Variants of a minibinder against a nuclear transport factor 2 family protein

The starting design was an 84-residue minibinder that laid two helices across the target's sheet and paired a short strand with its edge. The target was a nuclear transport factor 2 family protein from the Terrabacteria group. All structures were predicted, and the binding outcomes were computed from them rather than measured.

Target sequence: MTKDEIQQRIRAIYQDILIDLKVECIDDYFATDYTQVTDHDKVDLAGFKAHLSKLKEVVEKLTVESFKDELVDERQRSVFLRYDVKVLKKDGSEGVVEVYAIFKFNEEGKLVSCRELTQESNRDVQGLGSIS

Starting design: SSRFKKWIKLVSKVAEIFSEPEAKTPEELEEQDKKLNEVVELYEETLDLYAVKSADISTGEVEIEDPEKKKAYDEDVKEAEEAN

In silico complex, binder last:
């Protein structure tokens, strides 16, 4: 994957998966052996699907205005992102989650791993504002 | 320059994390967490130095929209190359 292909793919993933919460699109973007670590919680693909299903039940809207920083290494098919996620829950509570994320793609252009750190503005949005 | 050294330190730490194998044990996860926290600290120190929008670590290309910050970056790169 080139730098531009990585950047385009990650933006499509964020739109379809994090913003639009299209659980049915997960297999189009994520490898079957996908693993993810957010802070200290490790999940596989099934666990990630469960996470998105929970987000659909709880979240009214997630917003990412832009990636504040984006570092790519096309030789390693890897990208580092820094951004904020604004969270509006269905019960009307709100918050912001700051995310530092590292993604790796396989040769097929599917996500194979993610490592994230998150920091929430309050406990009401804990675990809700990241792709994980 | 001092700001360019900070930028290189940040990029180098991210590149180190990109090259690491998957962490499997709690101890390996804690080590990765420390490295990510170091990246957070470096970003807090380097925020807006060049206002880099994006970069490719493998090629060294950077995207900087502010013309004055782009000029400063290019001058710092040239200075670093001449020092070696």
């Amino acid at each position: 994957m080139t730098k531009d292909e990585i950047q385009q793919r990650i933006r499509a993933i964020y739109q379809d998966i994090l913003i639009d919460l299209k659980v049915e699109c997960i297999d189009d973007y994520f490898a079957t052996d996908y693993t993810q670590v957010t802070d200290h919680d490790k999940v596989d693909l099934a666990g990630f699907k469960a996470h998105l299903s929970k987000l659909k039940e709880v979240v009214e809207k997630l917003t990412v205005e832009s990636f504040k920083d984006e570092l790519v290494d096309e030789r390693q098919r890897s990208v580092f992102l820094r951004y904020d996620v604004k969270v509006l829950k269905k019960d009307g509570s709100e918050g912001v989650v700051e995310v530092y994320a590292i993604f790796k793609f396989n040769e097929e252009g599917k996500l194979v791993s993610c490592r994230e750190l998150t920091q929430e503005s309050n406990r009401d949005v804990q675990g809700l504002g990241s792709i994980s | 320059s001092s700001r360019f050294k900070k930028w290189i330190k940040l990029v180098s730490k991210v590149a180190e994390i990109f090259s690491e194998p998957e962490a499997k044990t709690p101890e390996e996860l804690e080590e990765q967490d420390k490295k990510l926290n170091e990246v957070v600290e470096l970003y807090e120190e380097t925020l807006d130095l060049y206002a880099v929008k994006s970069a490719d670590i493998s090629t060294g290309e950077v995207e900087i929209e502010d013309p004055e910050k782009k000029k400063a970056y290019d001058e710092d790169v040239k200075e670093a190359e001449e020092a070696n």

On the binder's first helix, V14, I17 and F18 covered a patch that included target L71, F80 and I102. The second helix ran from target V37 and H40, past R115 and L117, to Y100 and D69. Binder A55 and I57 made backbone hydrogen bonds along the target strand carrying E70 and V72.

1. D33T replaced a second-helix aspartate that formed a salt bridge with target R115 and both leaned on and hydrogen-bonded to target H40. Computed binding stayed about the same, and the edit was not kept. Threonine gave up those contacts but hydrogen-bonded to target R115, while binder Q32 settled against the same arginine, perhaps offsetting the loss.

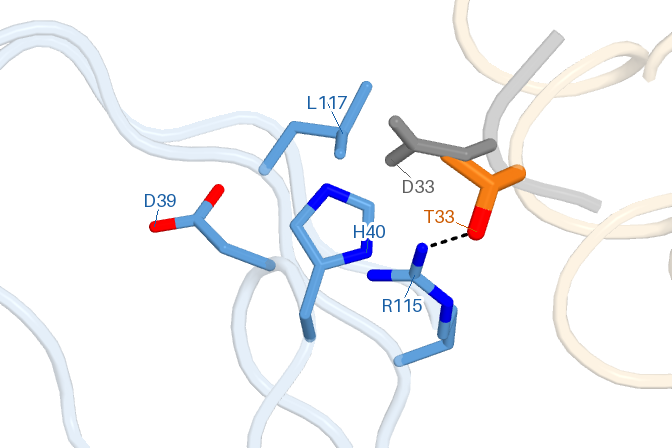
D33T is shown with the old side chain in gray, the new one in orange, and target D39, H40, R115 and L117 in blue. Only one of the repeated predictions is pictured each time, with dashes for its possible hydrogen bonds; the discussion ignores those that don't recur across predictions.

2. F18D changed the first-helix phenylalanine lodged among target D73, S78, V79, F80 and I102. The variant ranked far worse than the start. No reliable pose was obtained, but a charged group would probably be costly to bury in this largely nonpolar site, particularly beside target D73.

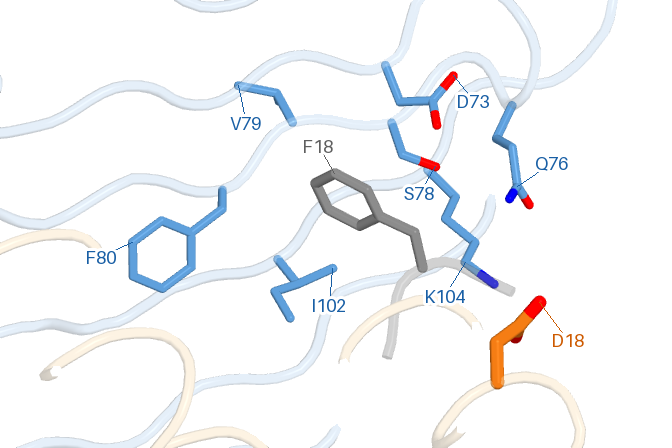
F18D is laid onto the earlier design's pose among target D73, S78, V79, F80 and I102.

3. D56H altered an aspartate on the binder's first strand that rested against target K3, close to the like charge of target E74. Computed binding went down sharply, and the complex could not be placed with confidence. Any relief from repulsion may have been outweighed by lost attraction to the lysine or a poorly fitting ring.

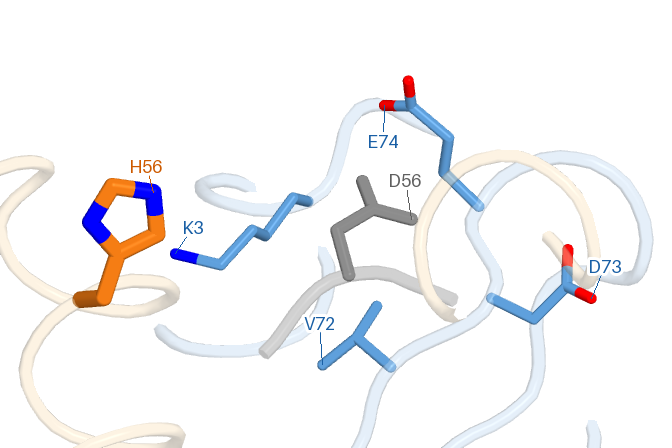
D56H is laid onto the earlier design's pose near target K3, V72, D73 and E74.

4. L36Y/V52K changed a second-helix leucine lying against target R115 and L117, and a loop valine that only grazed target K68 and D69. The pair was predicted to bind far worse and gave no dependable pose. Crowding by the larger tyrosine was plausible, although neither edit was tested alone.

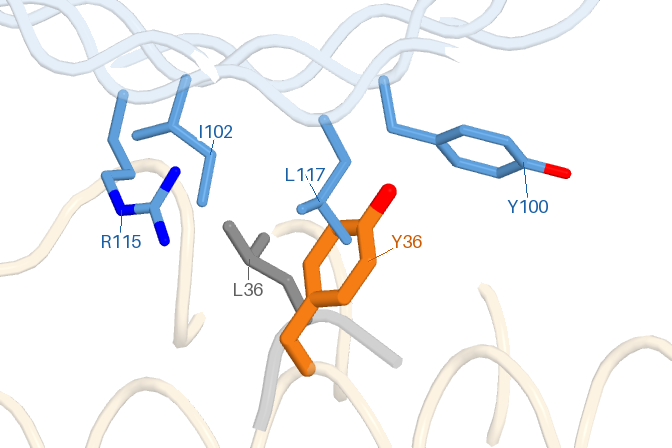
L36Y is overlaid on the earlier design's pose with target Y100, I102, R115 and L117.

5. I17E put glutamate in place of the first-helix isoleucine that touched target I102. This edit was expected to hurt greatly. The binding geometry was uncertain, but a carboxylate would be a poor partner for the target's hydrocarbon side chain.

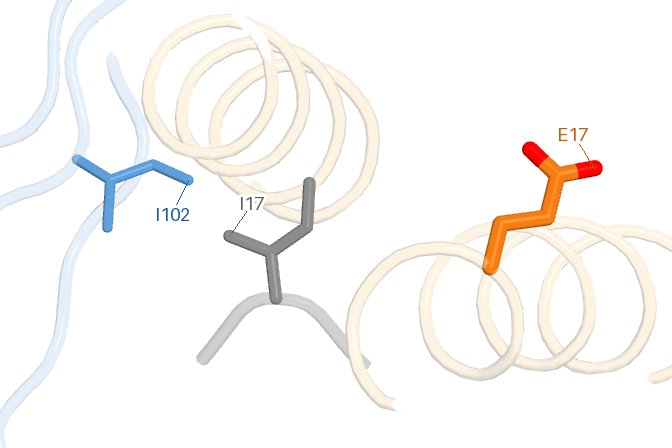
I17E is overlaid on the earlier design's pose beside target I102.

6. K24Y replaced a binder loop lysine that made only glancing contact with target K42. The variant underperformed badly in silico, with no trustworthy pose. So slight an original contact did not explain so large an effect.

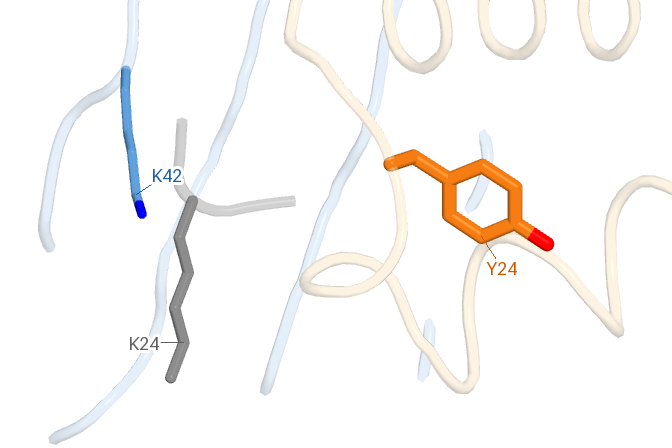
K24Y is laid onto the earlier design's pose near target K42.

7. F18H/V39F edited both helices, at the phenylalanine covering target F80, I102 and their neighbours, and at a valine that also met target F80. It ranked far worse, and its placement was unsettled. The more polar histidine might have suited the patch poorly, or the new phenylalanine might have crowded it.

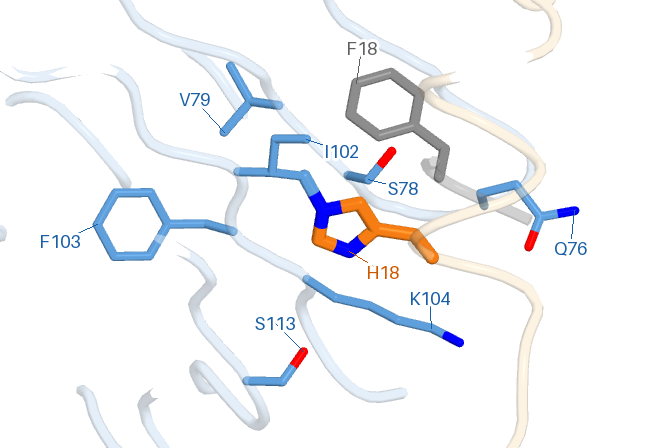
F18H is shown with target Q76, S78, V79, I102 and K104.

8. F18L/D56E changed the same phenylalanine together with the strand aspartate next to target K3 and E74. Computed binding went down. Leucine retained most of the ring's partners, losing target D73 and reaching L71, whereas glutamate found no lasting contact. The longer acid may have fitted less well, though this variant could not separate the edits.

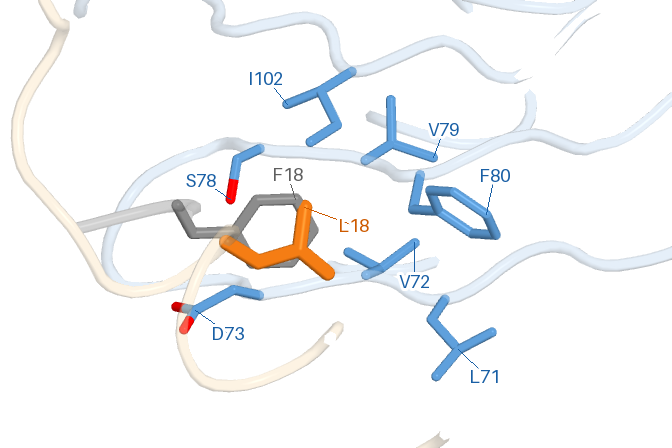
F18L appears among target L71, D73, S78, V79, F80 and I102.

9. V40S exchanged the second-helix valine resting on target Y100 for serine. The design was predicted to bind far worse. No reliable pose emerged, but a small polar side chain would probably cover the aromatic ring less effectively.

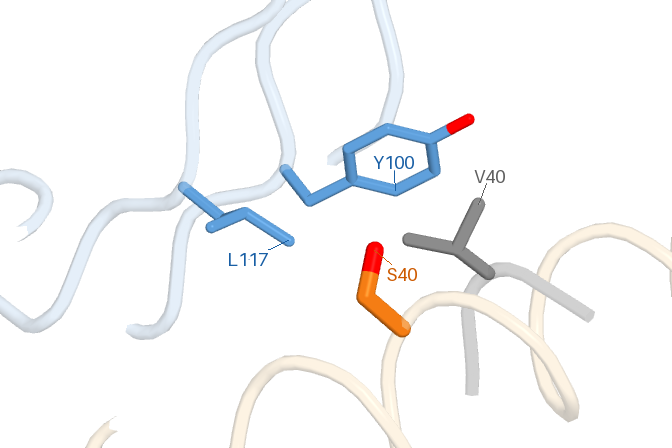
V40S is shown beside target Y100 and L117.

10. A15G/I17V shortened two first-helix residues, an alanine that brushed target Q76 and the isoleucine on target I102. The ranking hardly moved, so the start remained the best design so far. Valine still met target I102, and glycine stayed marginal to the interface. A smaller nonpolar residue seemed adequate at binder position 17, although new hydrogen bonds elsewhere may have compensated.

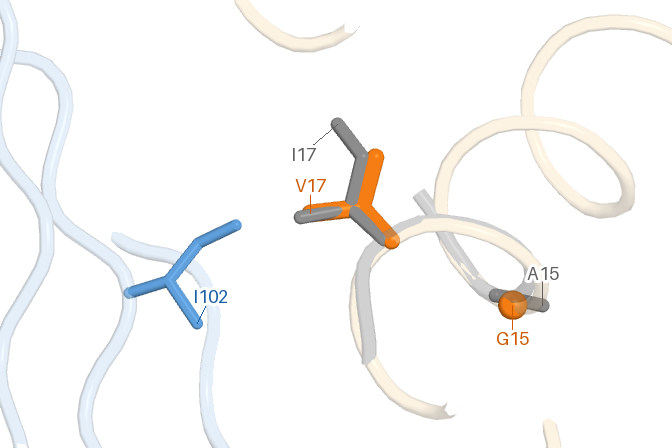
I17V and A15G are shown with target I102.

11. Q32D/E44K/A55Y changed two second-helix residues and one in the first strand. The glutamine scarcely reached target R115, the glutamate had no steady partner, and the alanine's backbone paired with target E70 and V72. This variant outperformed the start in silico and became the best design so far. Binder K44 now hydrogen-bonded to target Q119, while Y55 preserved the backbone pairing and D32 remained peripheral. The lysine's bond offered a possible reason, but no edit was isolated, and all three were carried forward.

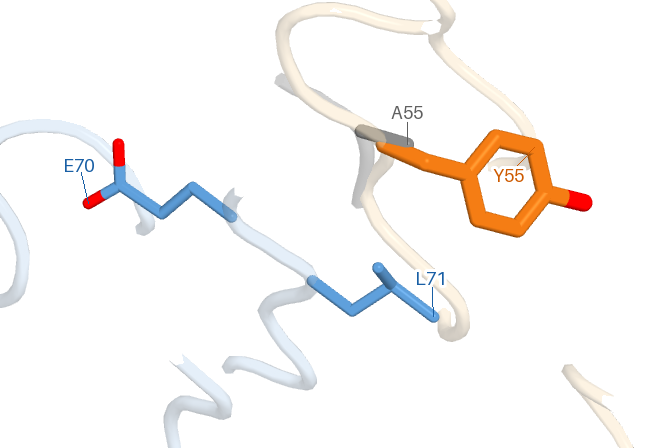
A55Y appears alongside target E70 and L71.

12. D33Q replaced the second-helix aspartate that still formed a salt bridge with target R115. Computed binding went up, and the edit was kept. Glutamine lay against target V37 and D39 and hydrogen-bonded to the backbones of target D39 and E116. Target R115 meanwhile gained a salt bridge with binder E20 and contacts with binder D32. The longer, neutral amide probably reached backbone groups that neither aspartate nor threonine had engaged.

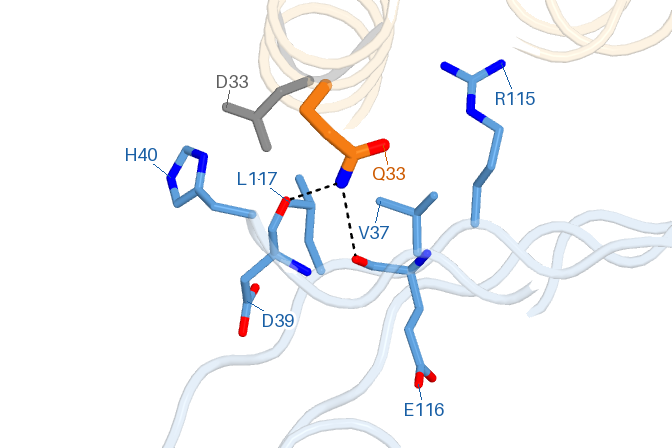
D33Q is shown among target V37, D39, H40, R115 and E116.

13. F18L, now made alone, replaced the ring contacting target D73, Q76, S78, V79, F80 and I102. It ranked about level with the best design so far and was not adopted. Leucine covered less surface but held on to target S78 and I102, and the backbone hydrogen bond to target K104 survived. Nonpolar bulk thus seemed more important here than aromaticity. This also cast suspicion on D56E in variant 8, although the backgrounds differed.

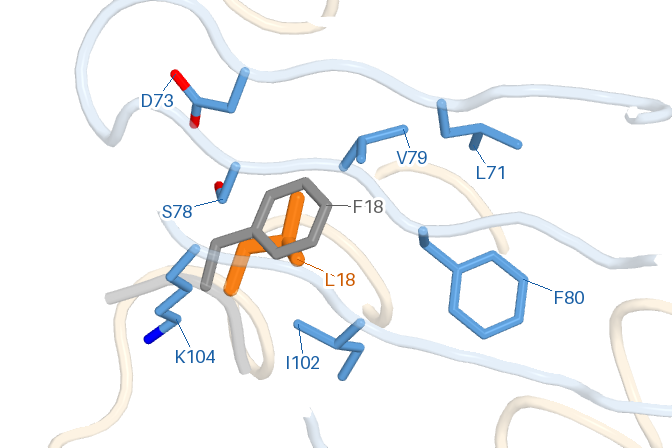
F18L is shown with target S78, V79, F80, I102 and K104.

14. I17S substituted serine for the isoleucine against target I102. Computed binding went down steeply, leaving no confident placement. Taken with the glutamate and valine variants, this suggested that binder position 17 needed a hydrophobic side chain, and that lacking a charge was not enough.

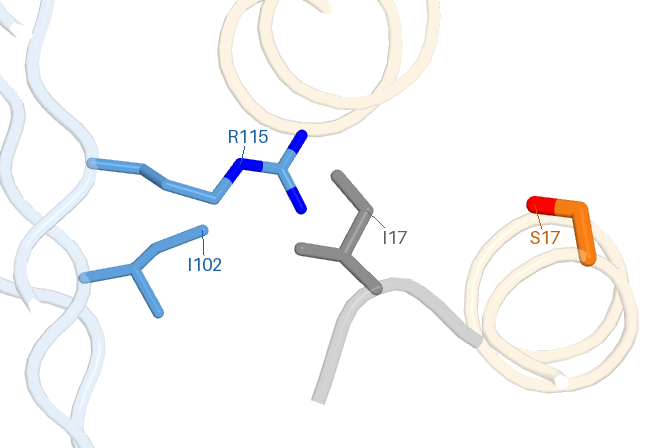
I17S is overlaid on the earlier design's pose with target I102 and R115.

15. D32Q/Y43W restored the glutamine beside target R115 and replaced a second-helix tyrosine that touched target D69, L71 and F80 and hydrogen-bonded to D69. The pair was predicted to bind better, and both edits entered the best design so far. Tryptophan kept the tyrosine's contacts, including the hydrogen bond, and extended to target L81, R82 and Y100. Contacts at binder position 32 were unchanged. The broader ring was therefore the likelier contributor, though removing the aspartate's charge could also have mattered.

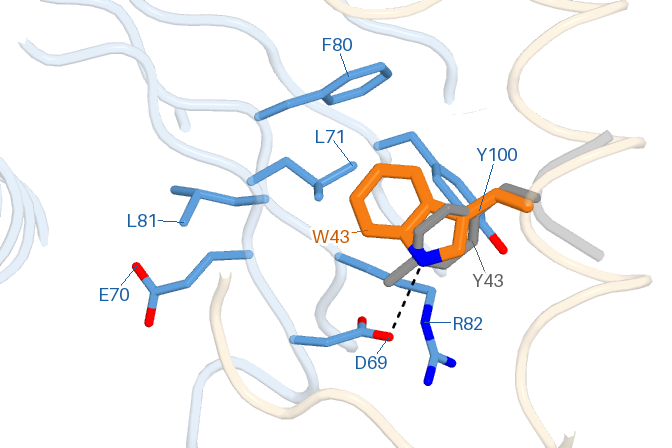
Y43W appears among target D69, L71, F80, L81, R82 and Y100.

16. K53Y changed a first-strand lysine that hydrogen-bonded to the backbones of target F67 and K68 and paired its own backbone with target E70. The edit was expected to hurt and was left out. Tyrosine kept only the backbone pairing, probably because its rigid ring could not stand in for a flexible amine reaching toward carbonyl oxygens.

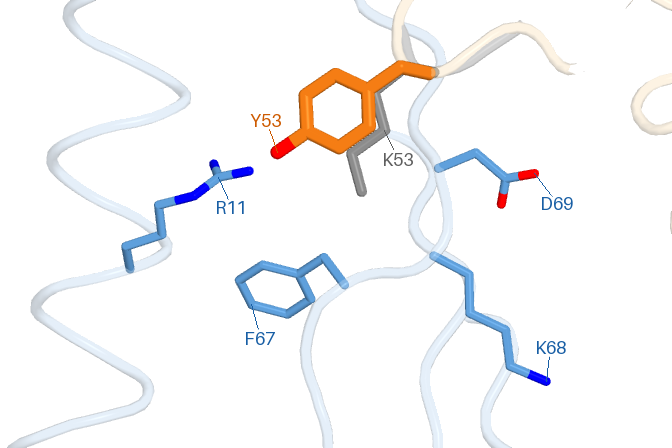
K53Y is shown near target R11, F67, K68 and D69.

17. V40K/I57L/T59V changed the valine on target Y100, a loop isoleucine that touched target D73 and paired with the backbone of V72, and a loop threonine against target E74. The variant ranked far worse and was not retained. Lysine met target Y100 and L117 and hydrogen-bonded to Q119, but leucine lost the backbone pairing and the new valine had no stable contact. Frayed strand pairing or a partly buried charge might have been responsible.

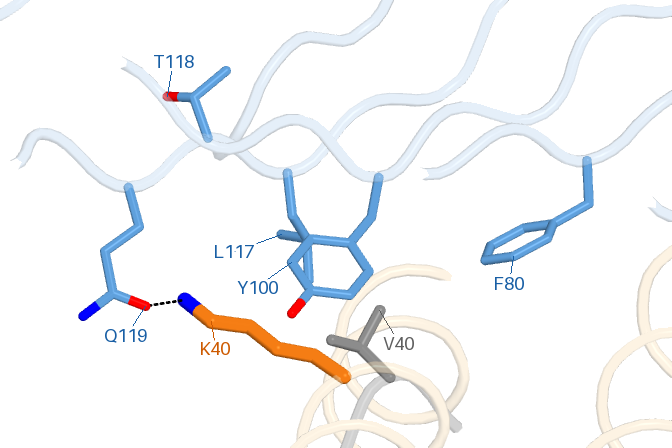
V40K is shown with target F80, Y100, L117, T118 and Q119.

Variant 15 was the best design overall. It differed from the start by D33Q/Y43W/E44K/A55Y, ranked far better, and had a confidently predicted interface.

Final design: SSRFKKWIKLVSKVAEIFSEPEAKTPEELEEQQKKLNEVVELWKETLDLYAVKSYDISTGEVEIEDPEKKKAYDEDVKEAEEAN

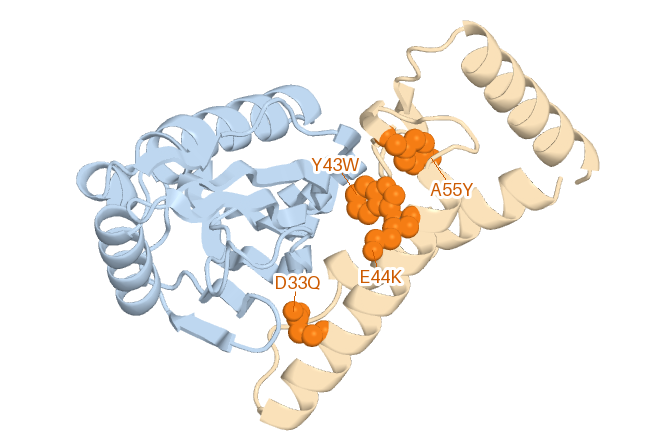
The whole final complex is shown with the target in pale blue, the binder in pale orange, and side chains that differ from the start as orange spheres.

Against this target, the predictions favored nonpolar cover over target L71, F80, Y100, I102 and L117. On the binder, that meant isoleucine or perhaps valine at position 17, phenylalanine or leucine at 18, and valine at 40. Leucine at 36 and tryptophan at 43 completed the cover, though evidence for them came from combined edits.

Around this core, the predictions favored hydrogen bonds to the target's backbone, from binder Q33 and K53 and through the main chain at positions 53, 55 and 57. Aspartate was preferred at binder position 56 despite nearby target acids, while K44 and Y55 had support only in combination. The edits they argued against were polar or charged replacements at binder positions 17, 18 and 40, histidine at 56, and tyrosine at 24 or 53. With less certainty, they also disfavored aromatic bulk at 36 or 39 and changes that loosened the backbone pairing at 57.